# A nanobody interface with poxvirus profilin

The target is profilin from Poxviridae: MAAEWHKIIEDVSKNNKFEDAAIVDYKTKKNVLAAIPNRTFAKIIPGEVIALITNRNILKPRIGQKFFIVYTNSLMDENTYTMELLTGYAPVSPIVIARTHTALIFLMGKPTTSRREVYRTCRDYATNVRATGN

The starting nanobody, numbered sequentially along its chain: QVQLQESGGGLVQAGGSLRLSCAASGFEVSDYNKGWYRQAPGKEREFVAWISVGGRTIYADSVKGRFTISRDNAKNTVYLQMNSLKPEDTAVYYCARVRISTDNVDTYWGQGTQVTVSS

Structure prediction before any mutation:
Amino acid sequence: MAAEWHKIIEDVSKNNKFEDAAIVDYKTKKNVLAAIPNRTFAKIIPGEVIALITNRNILKPRIGQKFFIVYTNSLMDENTYTMELLTGYAPVSPIVIARTHTALIFLMGKPTTSRREVYRTCRDYATNVRATGN
Amino acid sequence: QVQLQESGGGLVQAGGSLRLSCAASGFEVSDYNKGWYRQAPGKEREFVAWISVGGRTIYADSVKGRFTISRDNAKNTVYLQMNSLKPEDTAVYYCARVRISTDNVDTYWGQGTQVTVSS
């Protein structure tokens, strides 16, 4: 499974439309499994993960020691499994978090990247991982 | 034409209050998410307060309990009431319109207004 997480991050890193990405366990250690190095999501800590998965009304999560604004939250819904956010700082950029059976996939677009593209890309990765049982 | 005009900044002593206004034209403030952000010298522009289309408000932890965002749809204006001001609140304050459409997130910024809190 570790090789698949790194492949997803590698694919995203090659795409100039995305600014940051990470894959984070939410079942056991709640640690970063793979991430673009030296970016915000690489700094995610377990307490931030716990807040995202347990607080159904979260509006201002801390992620990688920075704040974000939630505007759509279906993260724990098994049919949708996504949360949509904006950076809580400039430049304002779209973020999607998609939940697999074992991990959260975080994807940030550049400020000019379509939110639809960030959403579809992140959700499609999660859907494909879910199809493997993960 | 979309415009955002901030006003109400100035110099105030610590513990004091200011009310910032963001007058909008070219769109209805009730139709958009609106926010206040601030930028201190040498720092990135950071979130302060947010009011959604539905009227839900969100605050940065550093200002919660001291600052209040509100809107007046009849005047097409968004406000930031700032109480119990601290020197750490010194910054240029920006009003922002954030449009979340099916395809895009579009952010429009005002020119900013300086707030200086003296000790």

All structures and binding effects here are computed, and none has been tested by experiment.

## CDR3 and CDR2

The first variant is T57I+T102R, and its predicted binding is stronger than that of the starting design. Binder position 57, in CDR2, makes no lasting target contact as Thr or Ile. In CDR3, Arg102 keeps the backbone hydrogen bond that Thr102 makes to target Arg115 and adds packing against target Arg116. That packing may outweigh the repulsion between the two positive charges, but the contributions of the two changes cannot be separated. Both carry forward, making this variant the current lead.

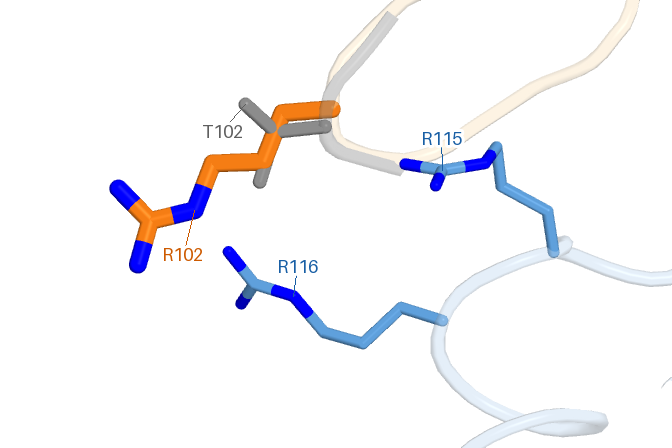
T102R beside target Arg115 and Arg116, with the old side chain in gray, the new one in orange and target residues in blue. Only one of the repeated predictions is pictured each time, with dashes for its possible hydrogen bonds; the description keeps to bonds found in a majority of the models.

V105F appears, in the model, to impair binding severely. Binder Val105 rests against target Leu86 and Arg115, whereas the Phe variant has no reliable bound arrangement. The site probably suits a small branched side chain better than an aromatic ring, and Val105 stays.

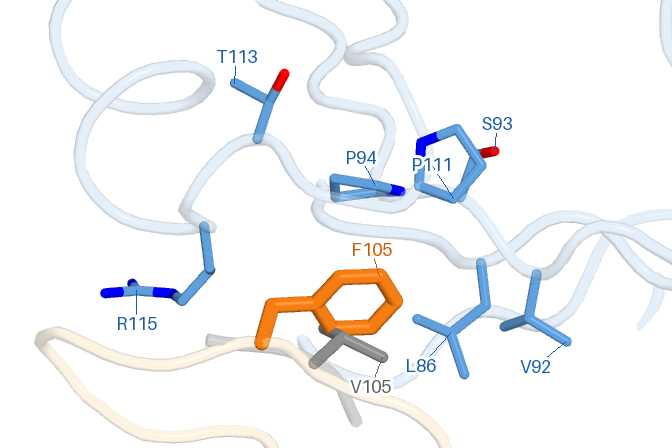
V105F among target residues including Leu86, Val92, Pro94 and Arg115.

With I58L+D103G present, the binder's hold on the target is expected to loosen greatly. In the current lead, Ile58 lies against target Leu59 and Lys60, while Asp103 makes backbone hydrogen bonds with target Ser114 and Arg115 and a salt bridge with Arg116. The variant cannot be placed with confidence and is dropped. Glycine removes the acidic side chain and makes the loop more flexible, either of which could contribute.

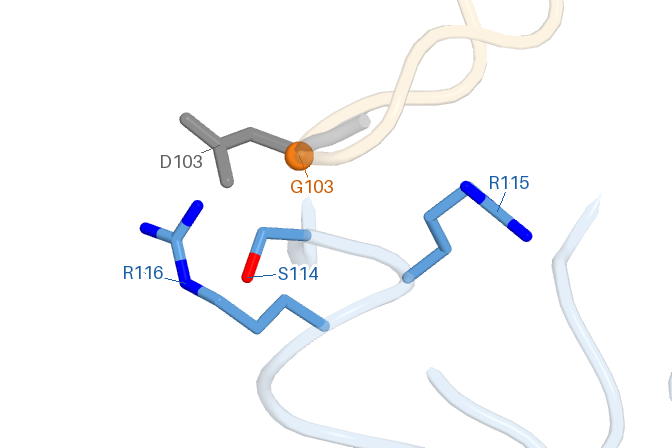
D103G with target Ser114, Arg115 and Arg116.

Should the binder carry I58L+S101G, its computed affinity holds about steady. Leu58 still meets target Leu59, though no longer Lys60, and Gly101 preserves the backbone hydrogen bond from Ser101 to target Arg115. Since I58L is tolerated here, D103G is the likelier cause of the previous loss. The current lead is unchanged.

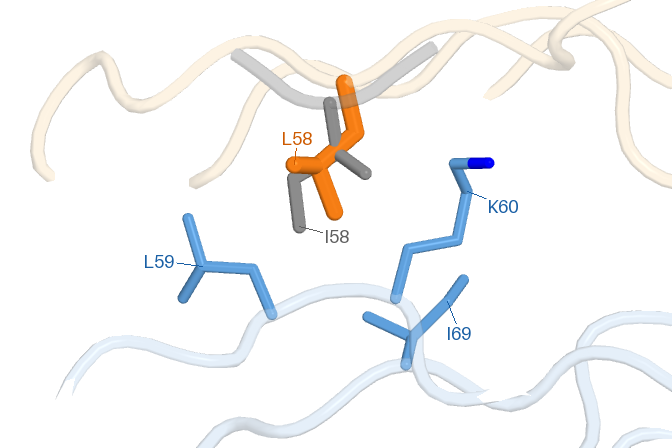
I58L with target Leu59, Lys60 and Ile69.

## CDR1

For the K34N variant, modeled binding is stronger than that of the current lead. Neither Lys nor Asn at this binder position keeps a contact with the target, so contacts do not explain the gain. An indirect effect on the nanobody's own structure or charge is possible. Asn34 carries forward.

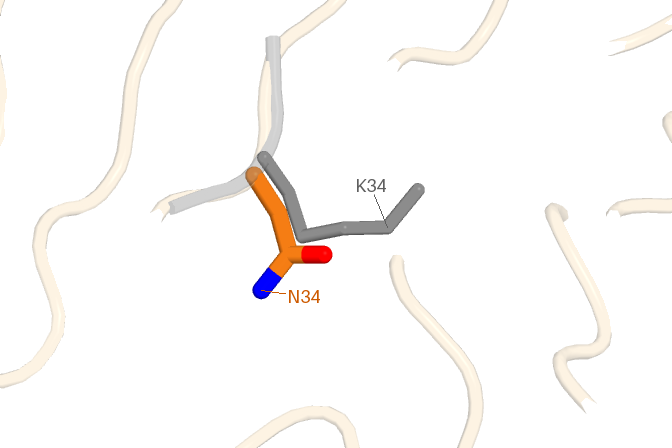
K34N, with no target residue near enough to be drawn.

## CDR3 and the surface around target Leu86 and Val92

R102D+V105I is predicted to impair binding sharply. Binder Arg102 makes a backbone hydrogen bond to target Arg115 and sits near the like charge of Arg116. Asp102 forms salt bridges with both arginines and a backbone hydrogen bond with Arg116. Ile105 keeps the valine's contacts with target Leu86 and Arg115 and also reaches Pro94.

These contacts look favorable and do not account for the loss. Crowding at position 105 or a shift in the loop may cost more than they return. Neither change is kept.

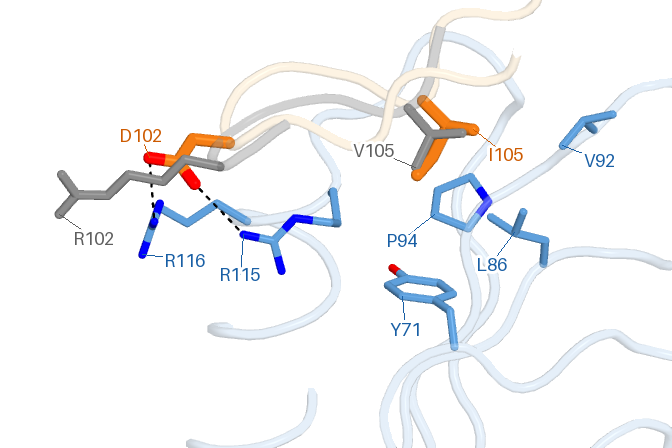
R102D+V105I with target residues including Leu86, Pro94, Arg115 and Arg116.

Provided I58V+V98I+V105Y is present, the modeled hold loosens markedly. In the current lead, Ile58 contacts target Leu59 and Lys60, Val98 only grazes Leu86, and Val105 sits against Leu86 and Arg115. No dependable complex emerges for the variant, which is set aside. The bulky Tyr105 is a plausible cause given the V105F result, although the other changes may contribute.

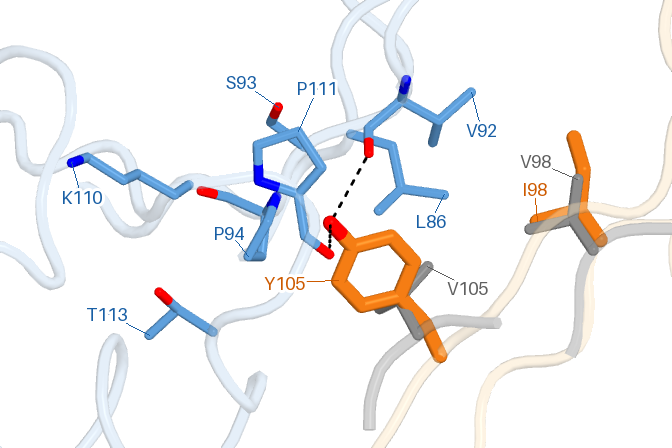
V98I+V105Y with target residues including Leu86, Val92 and Pro94.

If the binder carries E28T+Y59E+T107V, its predicted affinity rises. Position 28, in CDR1, has no stable target contact before or after, and position 59, in CDR2, only brushes target Lys60 as either residue. In CDR3, Val107 packs against target Val92, as Thr107 does. Elsewhere, framework Tyr37 gains contact with Val92, and binder Asp103 loses its backbone hydrogen bond to target Ser114.

Replacing threonine's hydroxyl with a methyl group plausibly suits the nonpolar Val92, but no single change can be credited. All three enter the current lead.

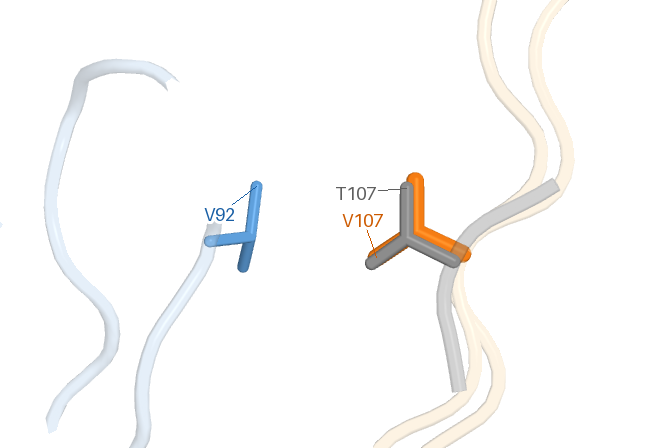
T107V beside target Val92.

## The CDR3 loop at target Arg115 and Arg116

The R102S variant has predicted binding on par with the current lead. Ser102 makes the same backbone hydrogen bond to target Arg115 as Arg102. Meanwhile, binder Trp50 gains packing with target Leu86, and binder Tyr37 loses its contact with Val92. The long arginine side chain seems dispensable in this setting, though it remains in the current lead.

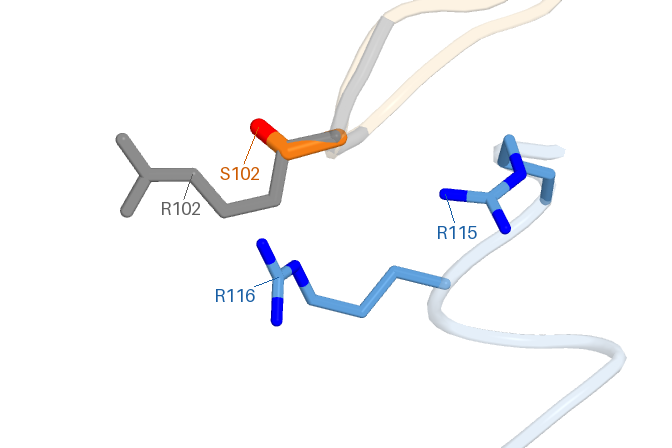
R102S with target Arg115 and Arg116.

V98I+N104D+V105F appears to weaken modeled binding greatly. Ile98, like Val98, only skims target Leu86. Asn104 lightly touches target Ser114 and Arg115, and Asp104 touches only the latter. Phe105 keeps the valine's partners and spreads onto target Val92, Ser93 and Pro94, while binder Asp103 loses its backbone hydrogen bond with Arg115. The ring may win its extra contacts by displacing the loop, which would fit the result for V105F alone. The variant is not kept.

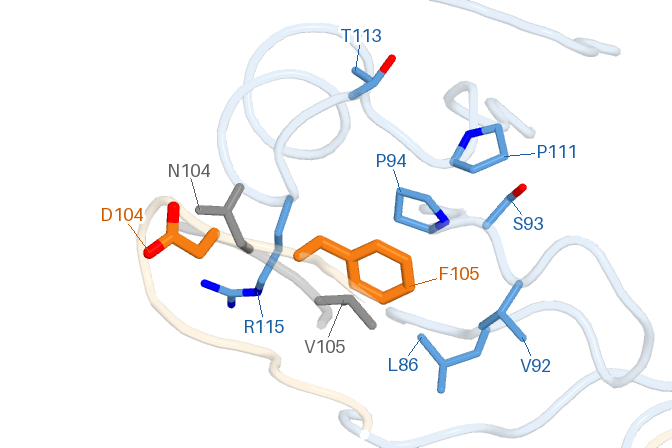
N104D+V105F with target residues including Leu86, Val92, Ser93, Pro94 and Arg115.

With N104K in place, the binder's hold is predicted to loosen. Lys104 retains the asparagine's light touch on target Arg115 but not on Ser114. The loss comes despite gains elsewhere: binder Glu44 meets target Tyr89, binder Ile100 meets Leu86, and binder Asp103 recovers its hydrogen bond to Ser114. A positive charge near Arg115 may be unfavorable, or Asn104 may help shape the loop. Asn104 stays.

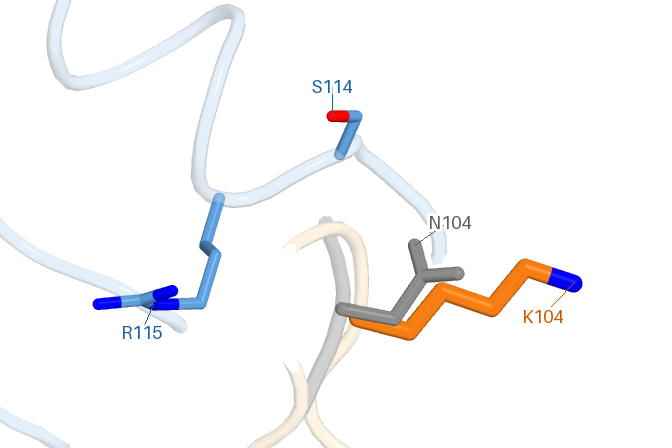
N104K with target Ser114 and Arg115.

## Contacts at target Ile69 and Arg115

Should the binder carry W50F+E59D+V105D, its computed affinity falls steeply. In the current lead, Trp50 of CDR2 covers target Ile69, Glu59 grazes Lys60, and Val105 packs against Leu86 and Arg115. The variant finds no convincing position on the target and is discarded. A smaller ring over Ile69 and a charge beside the nonpolar Leu86 could both be costly.

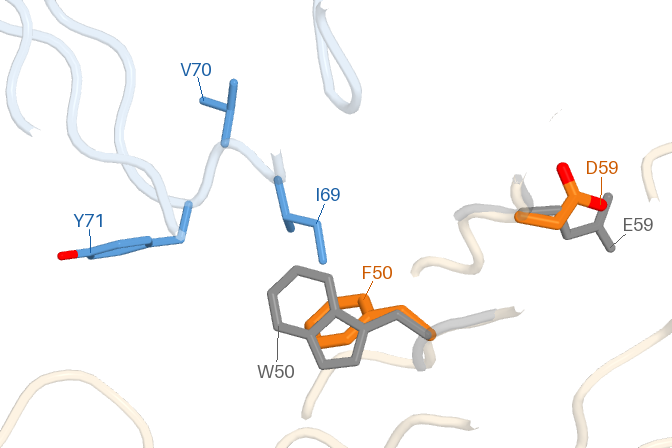
W50F+E59D, with the variant overlaid on the earlier design's pose, near target Ile69, Val70 and Tyr71.

For S101D+N104I, predicted binding is far weaker than that of the current lead. Asp101 keeps the serine's backbone hydrogen bond to target Arg115, but Ile104 gives up the asparagine's light contacts with Ser114 and Arg115. Binder Arg102 loses its hydrogen bond to Arg115, while Asp103 gains one to Ser114. This pattern suggests a rearranged loop, for which either change could be responsible. Neither carries forward.

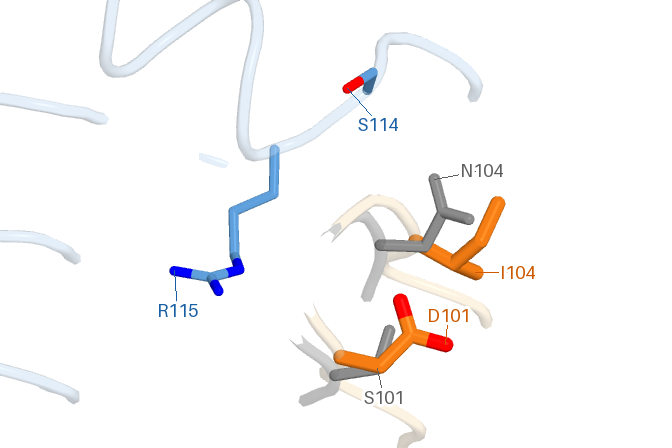
S101D+N104I with target Ser114 and Arg115.

S101H+R102T is expected to impair binding. Both binder positions retain their backbone hydrogen bonds to target Arg115, and Asp103 adds one to target Ser114, so the contacts leave the decline unexplained. The current lead stands.

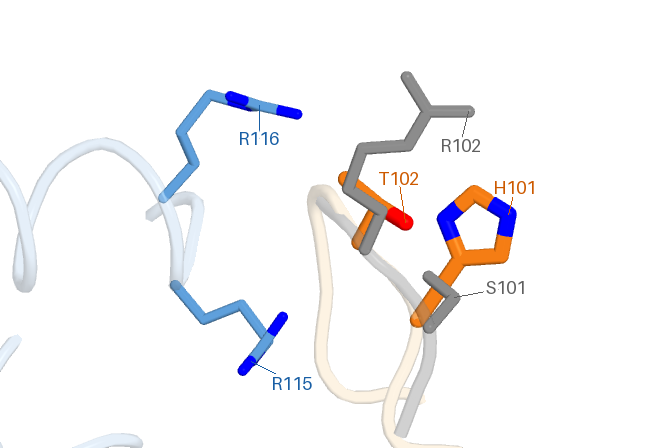
S101H+R102T with target Arg115 and Arg116.

When W50Y is present, the modeled hold loosens drastically. Binder Trp50 lies against target Ile69, and with Tyr there the bound arrangement becomes uncertain. Because this change comes alone, the loss traces to position 50. The broad indole ring probably provides packing that a smaller, hydroxyl-bearing ring cannot replace. Trp50 stays.

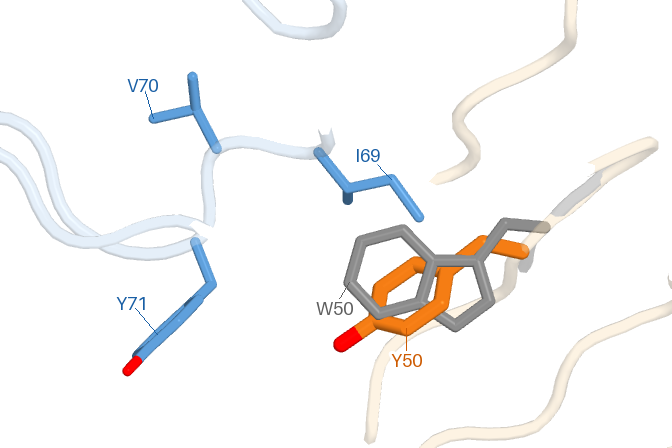
W50Y with target Ile69, Val70 and Tyr71.

## The whole interface

The best design overall carries E28T+K34N+T57I+Y59E+T102R+T107V. It is predicted to bind far better than the starting design, with moderate confidence in the modeled interface.

Its sequence is: QVQLQESGGGLVQAGGSLRLSCAASGFTVSDYNNGWYRQAPGKEREFVAWISVGGRIIEADSVKGRFTISRDNAKNTVYLQMNSLKPEDTAVYYCARVRISRDNVDVYWGQGTQVTVSS

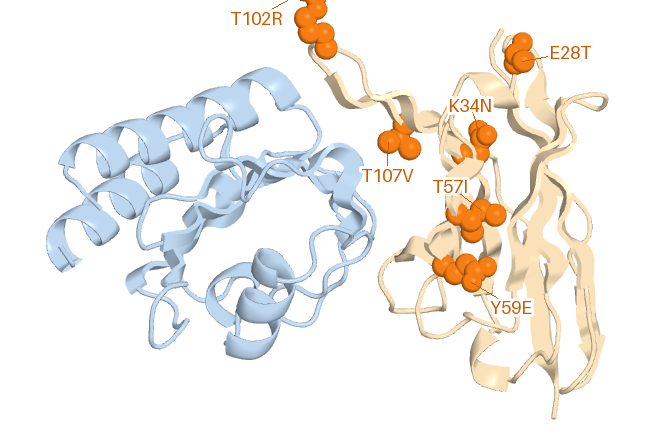
The final complex, with the target in pale blue, the binder in pale orange and side chains that differ from the start as orange spheres.

The predictions favor a binder that engages this profilin with both framework and loops. In the framework, Glu44 and Asp61 pair with target Lys66 and Lys60, and Arg45 and Phe47 form backbone hydrogen bonds with target Ala90 and Gly88. The aromatic Tyr37, Phe47 and Trp109 cover the target surface at Ile69, Ala90 and Val92. In the loops, Arg56 meets target Leu59, and Ile100 meets Tyr71 and Arg115. No variant alters these positions, so their roles rest on the modeled structure alone.

Among the varied binder positions, the predictions favor Trp50 over target Ile69, an aliphatic residue at 58 beside Leu59, a compact Val105 against Leu86, and an acidic Asp103 facing Arg116. They also favor Asn34 and Asn104, despite little or no target contact, and Val107 together with Thr28 and Glu59. Positions 101 and 102 make backbone hydrogen bonds and appear to tolerate Gly and Ser, respectively.

The predictions argue against Tyr at 50, Lys at 104, Phe at 105 and probably Gly at 103. Every variant with a larger or charged residue at 105 fares far worse, even where it adds contacts, so that side chain is best kept small and nonpolar.